Interviewer: The target is an Hsp20/alpha crystallin family protein from Symbiobacterium: MTKGHHEPPAQRAGPPVDLVRRGDRLVLLASLPGVKPSDLRVSIVGDRQVLLEGTVAYRHPLPRENLSLNERTYGPFSRTVQLPLPVDAGAVAVSFQDGVLAVDMRVRAEAVRLSWQSKEVWGGDRPR

The starting minibinder is: MKVTNAVYQPGKTVEKEVEVEDDEVALVELPGPTDEDGDPYIVKFYVKKTKDGFTLLYIEFEKL

In silico complex, binder last:
């Protein structure tokens, strides 16, 4: 009863993230040390949310009972990141290096995702 | 309508364009990262076209 001040349990706080705006792109950077790529899933929900899901597995050869200090968070995580601009879910690039996931998304312009470009390797090119 | 998905790698970006039919889920596979143990992965993009655009259902990484 007494608390409108219930602190929400961080639903497994999820990885720390940065958002970087670069012209017509948004890049989400997520710090995922110890997460293997096979334990990671990324979704774009609607056009303004990125959902990061995965698992931080305990991979040390000794059992968890041997931890005498435990500051790393193991187990499943889920994090929804709100985007400040709508993105084109059909124009997404990704990298995962050194425990950092980058999700690079084009900011939505209503005409951009409709580009059939007449400029294929052989089509729209003209020398001068 | 086309989707353009890419995997950025050190020194080179690999990208692919595919055409997606309405209500179809398209799977776009690209060479993916190598993890810290040297294991290579592929990246799978699952993209669905809806009447209002595209939805990225999810990106997964599969170990080779």
């Amino acid at each position: 009863m007494t608390k409108g001040h219930h602190e929400p349990p961080a639903q497994r706080a999820g990885p720390p993230v940065d958002l970087v705006r670069r012209g017509d792109r948004l890049v989400l950077l997520a710090s995922l040390p110890g997460v293997k790529p096979s334990d990671l899933r990324v979704s774009i929900v609607g056009d303004r949310q990125v959902l990061l899901e995965g698992t931080v597995a305990y991979r040390h050869p000794l059992p968890r009972e041997n931890l005498s200090l435990n500051e790393r968070t193991y187990g499943p995580f889920s994090r929804t990141v709100q985007l400040p601009l709508p993105v084109d879910a059909g124009a997404v690039a990704v990298s995962f290096q050194d425990g950092v996931l980058a999700v690079d998304m084009r900011v939505r312009a209503e005409a951009v995702r409709l580009s059939w470009q007449s400029k294929e390797v052989w089509g729209g090119d003209r020398p001068r | 309508m086309k989707v353009t998905n890419a995997v950025y790698q050190p020194g080179k970006t690999v990208e692919k364009e595919v055409e997606v039919e309405d209500d179809e889920v398209a799977l776009v596979e690209l060479p993916g990262p190598t993890d810290e143990d040297g294991d290579p992965y592929i990246v799978k993009f699952y993209v669905k076209k809806t009447k209002d655009g595209f939805t990225l259902l999810y990106i997964e990484f599969e170990k080779l």

All structures and binding outcomes here are computed, not measured.

Is a binder with tyrosine 8 to isoleucine, aspartate 37 to serine, valine 43 to tryptophan and phenylalanine 45 to leucine stronger or weaker than the starting design?

Designer: Far weaker, as predicted, with no reliable pose. Originally, Tyr8 hydrogen-bonds to target Asp104, Asp37 forms a salt bridge with target Lys36, and Phe45 rests on target Val94. The replacements cannot make those polar bonds, but no single mutation can be blamed.

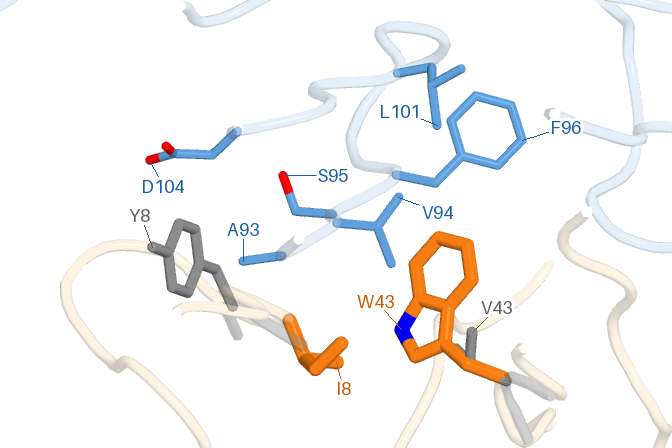
Tyrosine 8 to isoleucine and valine 43 to tryptophan, overlaid on the starting pose near target Val94 and Asp104, with old side chains gray, new ones orange and target residues blue. Dashes in these pictures mark polar contacts in a single prediction; the text goes by what most predictions agree on, which may be fewer bonds.

Interviewer: Say whether phenylalanine 45 to methionine raises binding.

Designer: It doesn't; it lowers predicted binding. Methionine leaves target Val94 and only grazes Val92. Binder Phe61 picks up Val94 but loses target Phe96, so the ring at 45 may help organize this hydrophobic patch.

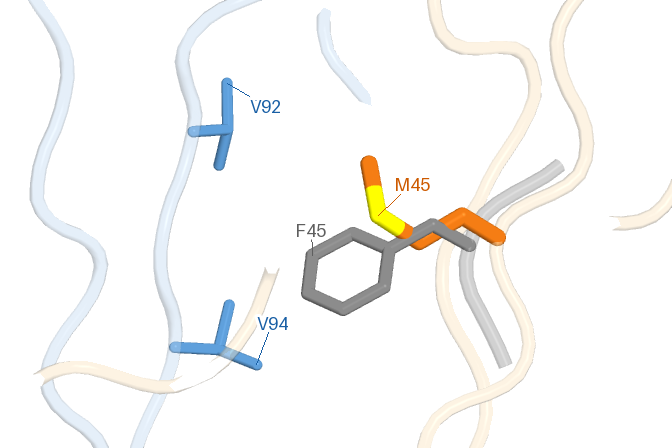
Phenylalanine 45 to methionine, with target Val92 and Val94.

Interviewer: Do tyrosine 41 to aspartate, phenylalanine 45 to tryptophan, threonine 55 to isoleucine and isoleucine 59 to tyrosine give the target a stronger partner?

Designer: No, a far weaker one in the prediction, with no dependable placement. Tyr41 had covered target Pro37 and Ser38, while Phe45 and Ile59 met target Val94 and Val42. Larger rings may crowd those valines.

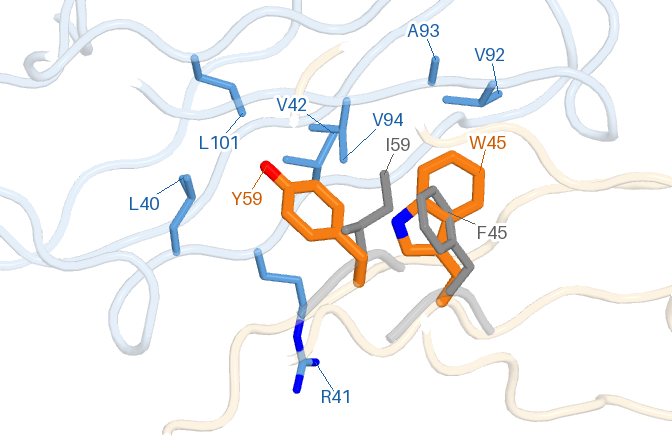
Isoleucine 59 to tyrosine and phenylalanine 45 to tryptophan, overlaid near target Val42 and Val94.

Interviewer: Is the valine 7 to lysine mutant stronger or weaker?

Designer: Predicted weaker, and its pose is uncertain. Val7 only brushes target Val94, so contacts explain little. Valine favors strands and may steady the binder's first one.

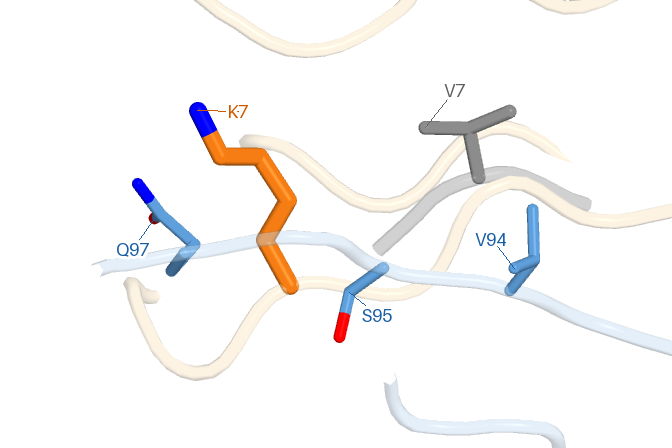
Valine 7 to lysine, overlaid near target Val94, Ser95 and Gln97.

Interviewer: Say whether valine 3 to serine with isoleucine 59 to valine raises binding.

Designer: It doesn't; modelled binding falls sharply, and no clear pose emerges. Val3 had lain against target Gly90, and Ile59 against target Val42. Both mutations remove hydrophobic bulk, perhaps loosening the fit.

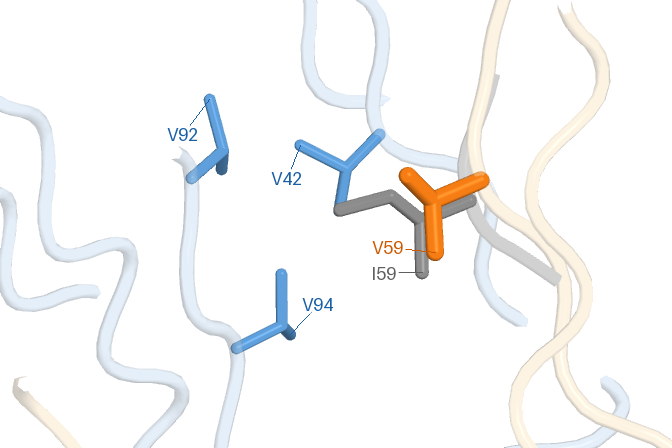
Isoleucine 59 to valine, with target Val42, Val92 and Val94.

Interviewer: Does phenylalanine 45 to leucine with phenylalanine 61 to histidine make a stronger partner?

Designer: No, a much weaker one is expected, without a trustworthy pose. Phe61 had nestled among target Pro37, Leu40 and Phe96. Polar histidine probably suits them poorly, though losing the Phe45 ring could also matter.

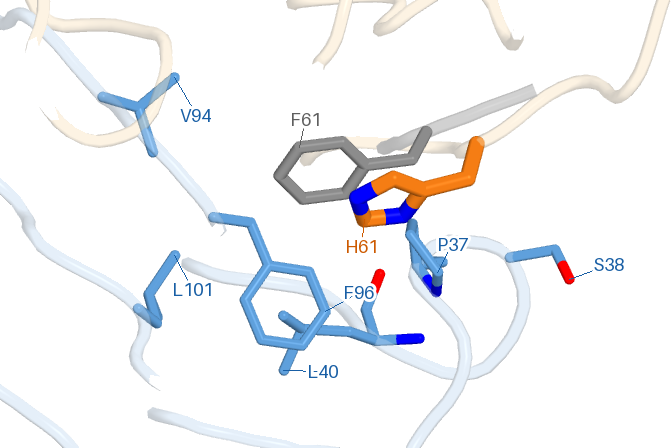
Phenylalanine 61 to histidine, overlaid near target Pro37, Leu40 and Phe96.

Interviewer: Is the mutant with asparagine 5 to valine and glutamate 36 to isoleucine stronger or weaker?

Designer: Predicted far stronger, so it becomes the incumbent. Glu36 had no steady contact, whereas Ile36 reaches from its loop to target Pro37 and Phe96. The pose shifts, and binder Asp35 and Asp37 trade salt bridges with target Lys36 for backbone hydrogen bonds to Gln97. Val5 hardly meets the target but may stabilize its own strand. Either mutation could be responsible.

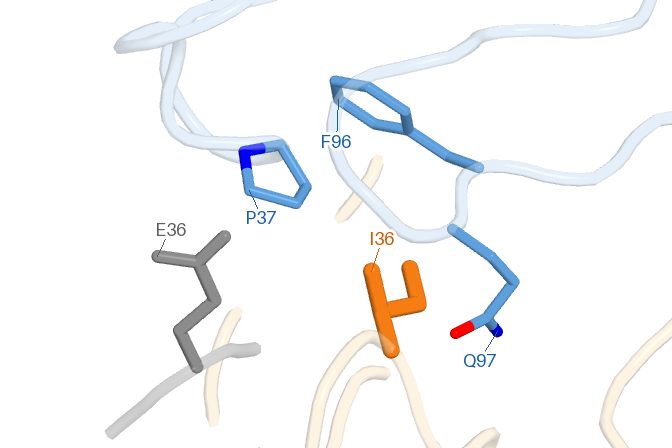
Glutamate 36 to isoleucine, with the old binder overlaid on the new pose near target Pro37 and Phe96.

Interviewer: Say whether alanine 6 to asparagine, tyrosine 8 to tryptophan, glutamate 60 to tyrosine and phenylalanine 61 to tryptophan raise binding.

Designer: They don't; they lower it in the prediction. Trp61 reaches further, adding target Val42 and Leu101, and Tyr60 leans on target Arg41. However, position 8 loses its hydrogen bond to target Asp104, and binder Ile36 leaves target Pro37. Those losses may outweigh the gains.

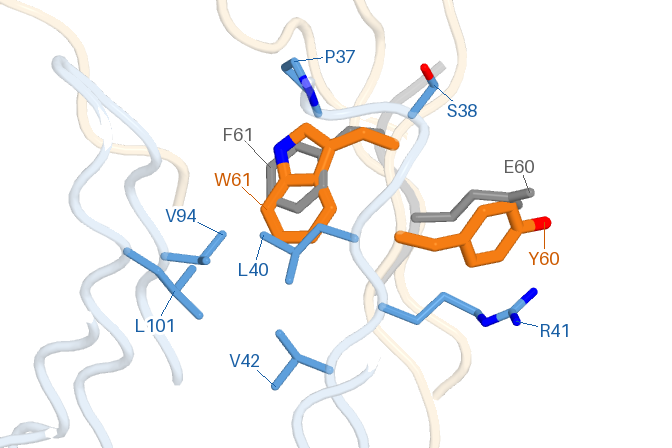
Phenylalanine 61 to tryptophan and glutamate 60 to tyrosine, with target Arg41, Val42 and Leu101.

Interviewer: Does isoleucine 59 to aspartate with phenylalanine 61 to leucine give a stronger partner than the incumbent?

Designer: No, a far weaker one by prediction, with no settled pose. Ile59 had sat against target Val42 and Val94, where burying a charge is probably costly. Leucine also offers target Pro37 and Leu40 less surface.

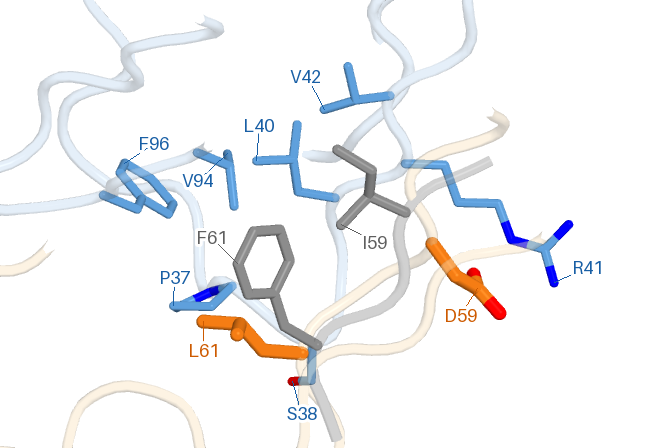
Isoleucine 59 to aspartate and phenylalanine 61 to leucine, overlaid near target Leu40, Val42 and Val94.

Interviewer: With threonine 4 to proline, alanine 6 to tryptophan, tyrosine 8 to arginine and tyrosine 58 to histidine, is the binder stronger or weaker?

Designer: Computed to be far weaker, with no credible pose. Thr4, Ala6 and Tyr8 had paired backbone to backbone along target Gly90, Val92 and Val94. Proline lacks the amide hydrogen for such pairing, making it a plausible but unproven cause.

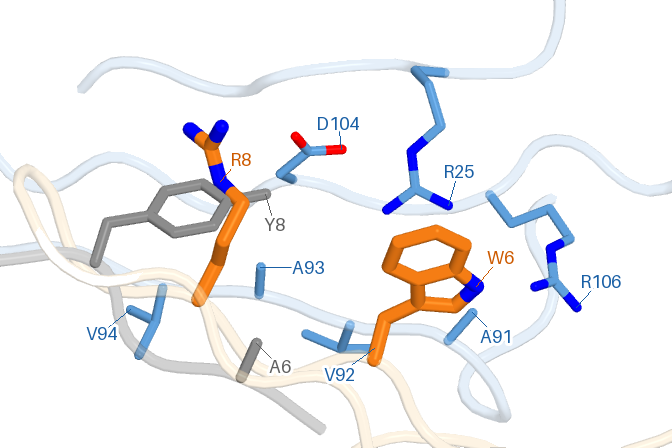
Tyrosine 8 to arginine and alanine 6 to tryptophan, overlaid near target Ala93 and Asp104.

Interviewer: Say whether tyrosine 8 to arginine, isoleucine 36 to glutamate, glutamate 60 to arginine and phenylalanine 61 to tryptophan raise binding.

Designer: They do, by prediction, and this is the new incumbent. Arg8 replaces a hydrogen bond to target Asp104 with a salt bridge, despite target Arg25's like charge nearby. Trp61 adds target Val42, Phe96 and Leu101, while Arg60 makes only glancing contact. Position 36 lets go, the pose shifts, and the salt bridges to target Lys36 return. Ile36 is thus dispensable in this combination.

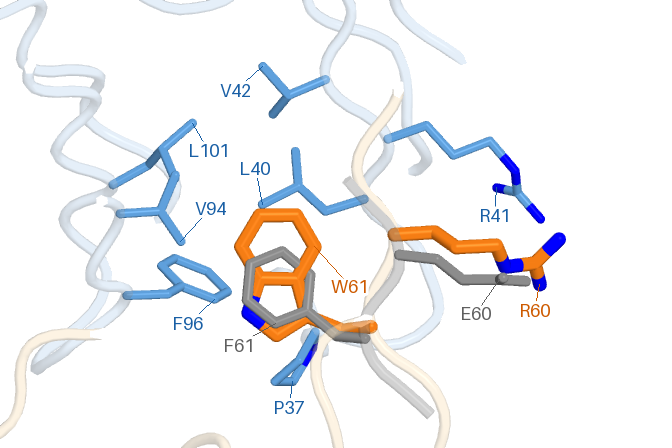
Phenylalanine 61 to tryptophan and glutamate 60 to arginine, with target Arg41, Val42, Phe96 and Leu101.

Interviewer: Does proline 33 to aspartate with aspartate 35 to asparagine make a stronger partner?

Designer: No, a weaker one, as modelled. Neutral Asn35 gives up the salt bridge to target Lys36, and binder Asp37 loses its bridge too. That may explain the drop, though replacing Pro33, which skimmed target Pro37 and Phe96, could contribute.

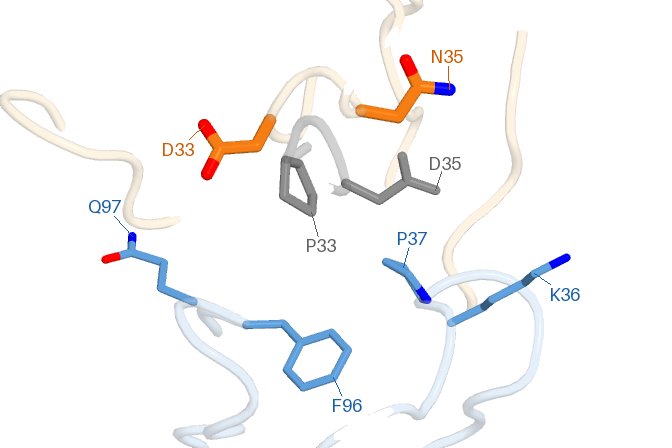
Proline 33 to aspartate and aspartate 35 to asparagine, with target Lys36, Pro37 and Phe96.

Interviewer: Is the valine 43 to phenylalanine mutant stronger or weaker than the incumbent?

Designer: Predicted far weaker. The ring presses on target Val94, which valine only brushed, while binder Thr55 loses target Ala89 and binder Phe54 gains it. The contacts don't explain so large a drop; crowding is possible.

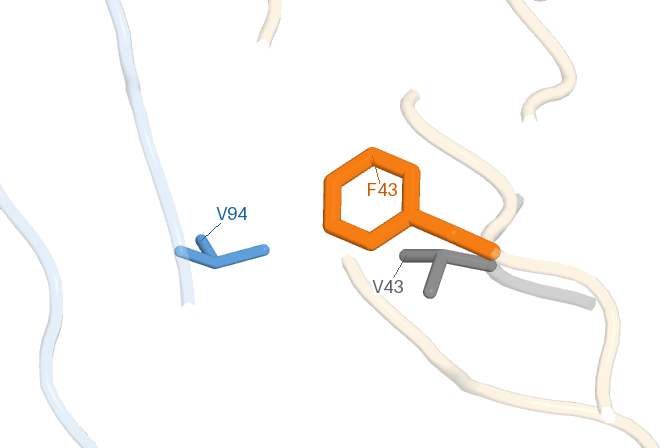
Valine 43 to phenylalanine, with target Val94.

Interviewer: Say whether leucine 57 to isoleucine raises binding.

Designer: It does in the prediction, and the mutant becomes the incumbent. Isoleucine keeps leucine's backbone pairing with target Ile44 and its packing against Ile44 and Val92, and adds Ala89. Binder Phe54 settles onto target Val45 and Gly46, and binder Thr55 pairs with Gly46. The beta-branched side chain may favor this longer strand pairing.

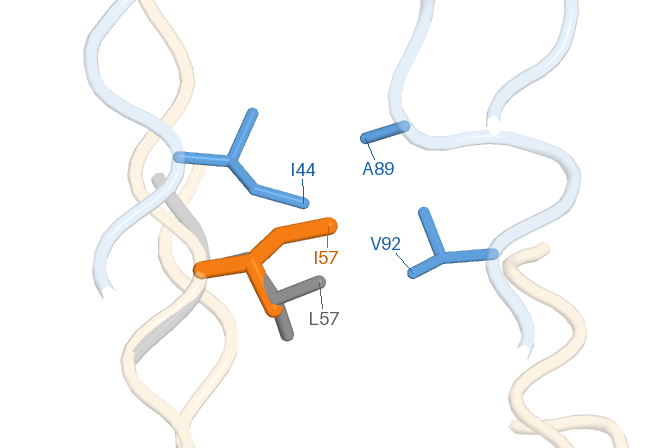
Leucine 57 to isoleucine, with target Ile44, Ala89 and Val92.

Interviewer: Does proline 33 to alanine give the target a stronger partner?

Designer: No, a weaker one is predicted. Light contact with target Pro37 and Phe96 gives way to light contact with Gln97, which explains little. Both replacements of Pro33 accompany a drop, so its rigidity may matter.

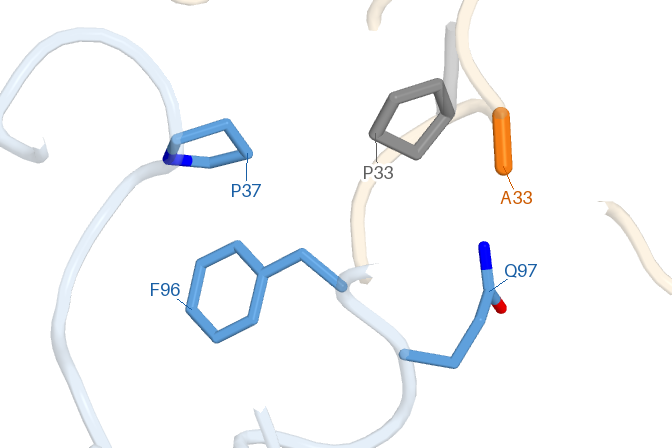
Proline 33 to alanine, with target Pro37, Phe96 and Gln97.

Interviewer: Is the tryptophan 61 to phenylalanine mutant stronger or weaker?

Designer: Weaker, as computed. Phenylalanine retains target Pro37, Leu40 and Phe96 but loses Val42, Val94 and Leu101. This isolates tryptophan's benefit, which probably comes from filling the patch more completely.

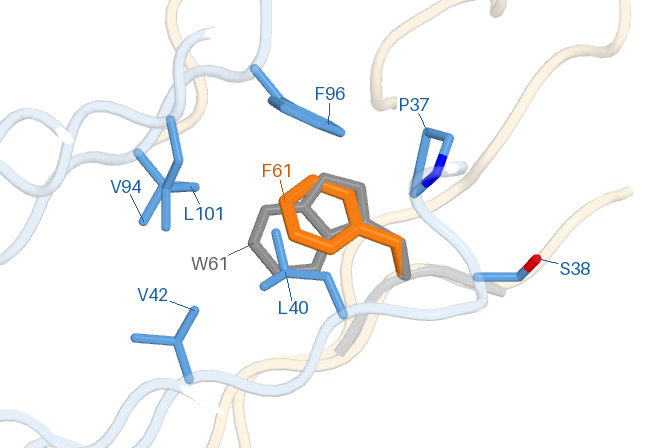
Tryptophan 61 to phenylalanine, with target Val42, Val94, Phe96 and Leu101.

Interviewer: Say whether arginine 8 to alanine, glutamine 9 to glutamate, tyrosine 41 to arginine and tyrosine 58 to asparagine raise binding.

Designer: They don't; expected binding drops steeply. Ala8 keeps backbone pairing with target Val94 but loses Asp104, and the salt bridges to target Lys36 vanish. Binder Arg41 loses target Ser38, and Asn58 swaps packing on target Arg41 for a hydrogen bond to Ser43. The losses may add up.

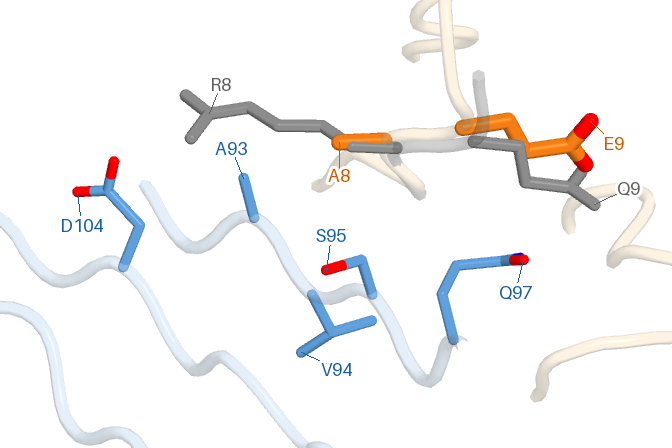
Arginine 8 to alanine and glutamine 9 to glutamate, with target Val94, Gln97 and Asp104.

Interviewer: Does alanine 6 to isoleucine make a stronger partner?

Designer: No, a roughly equivalent one by prediction, so the incumbent stays. Both residues pair with the backbone of target Val92 and Val94 and rest on Ala93, suggesting the extra bulk adds little.

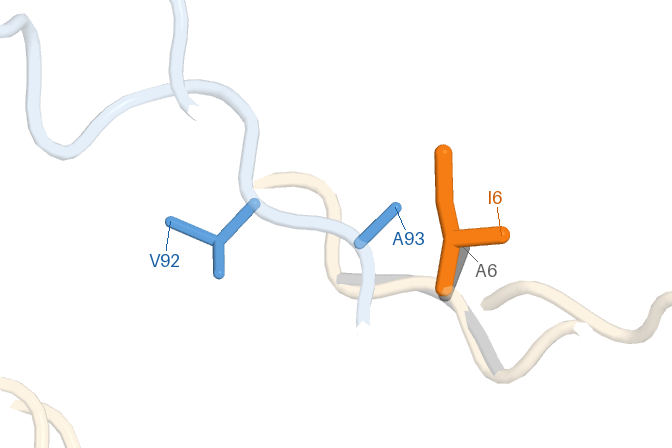
Alanine 6 to isoleucine, with target Val92 and Ala93.

Interviewer: Which design is best overall?

Designer: The one carrying Val5, Arg8, Ile57, Arg60 and Trp61, predicted to bind far better than the start: MKVTVAVRQPGKTVEKEVEVEDDEVALVELPGPTDEDGDPYIVKFYVKKTKDGFTLIYIRWEKL

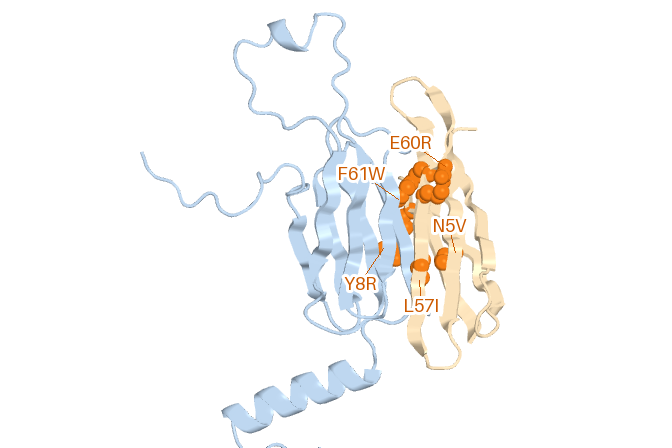
The final complex, with the target pale blue, the binder pale orange and side chains that differ from the start as orange spheres.

Interviewer: What does this target want from a binder?

Designer: The predictions favor backbone pairing along two target strands: binder positions 4, 6 and 8 against Gly90 to Val94, and 55, 57 and 59 against Val42 to Gly46. Between them, they favor well-fitted hydrophobic side chains, with the clearest evidence for tryptophan at 61, isoleucine at 57 and phenylalanine at 45. Keeping binder Val7 and Pro33 is also favored, although they make little contact.

Evidence from combined mutations is less certain, but supports isoleucine at 59, arginine at 8 facing target Asp104, and aspartates at 35 and 37 facing target Lys36. The predictions argue against large rings at 43 and, more tentatively, against proline in a pairing strand or polar side chains in the hydrophobic patch.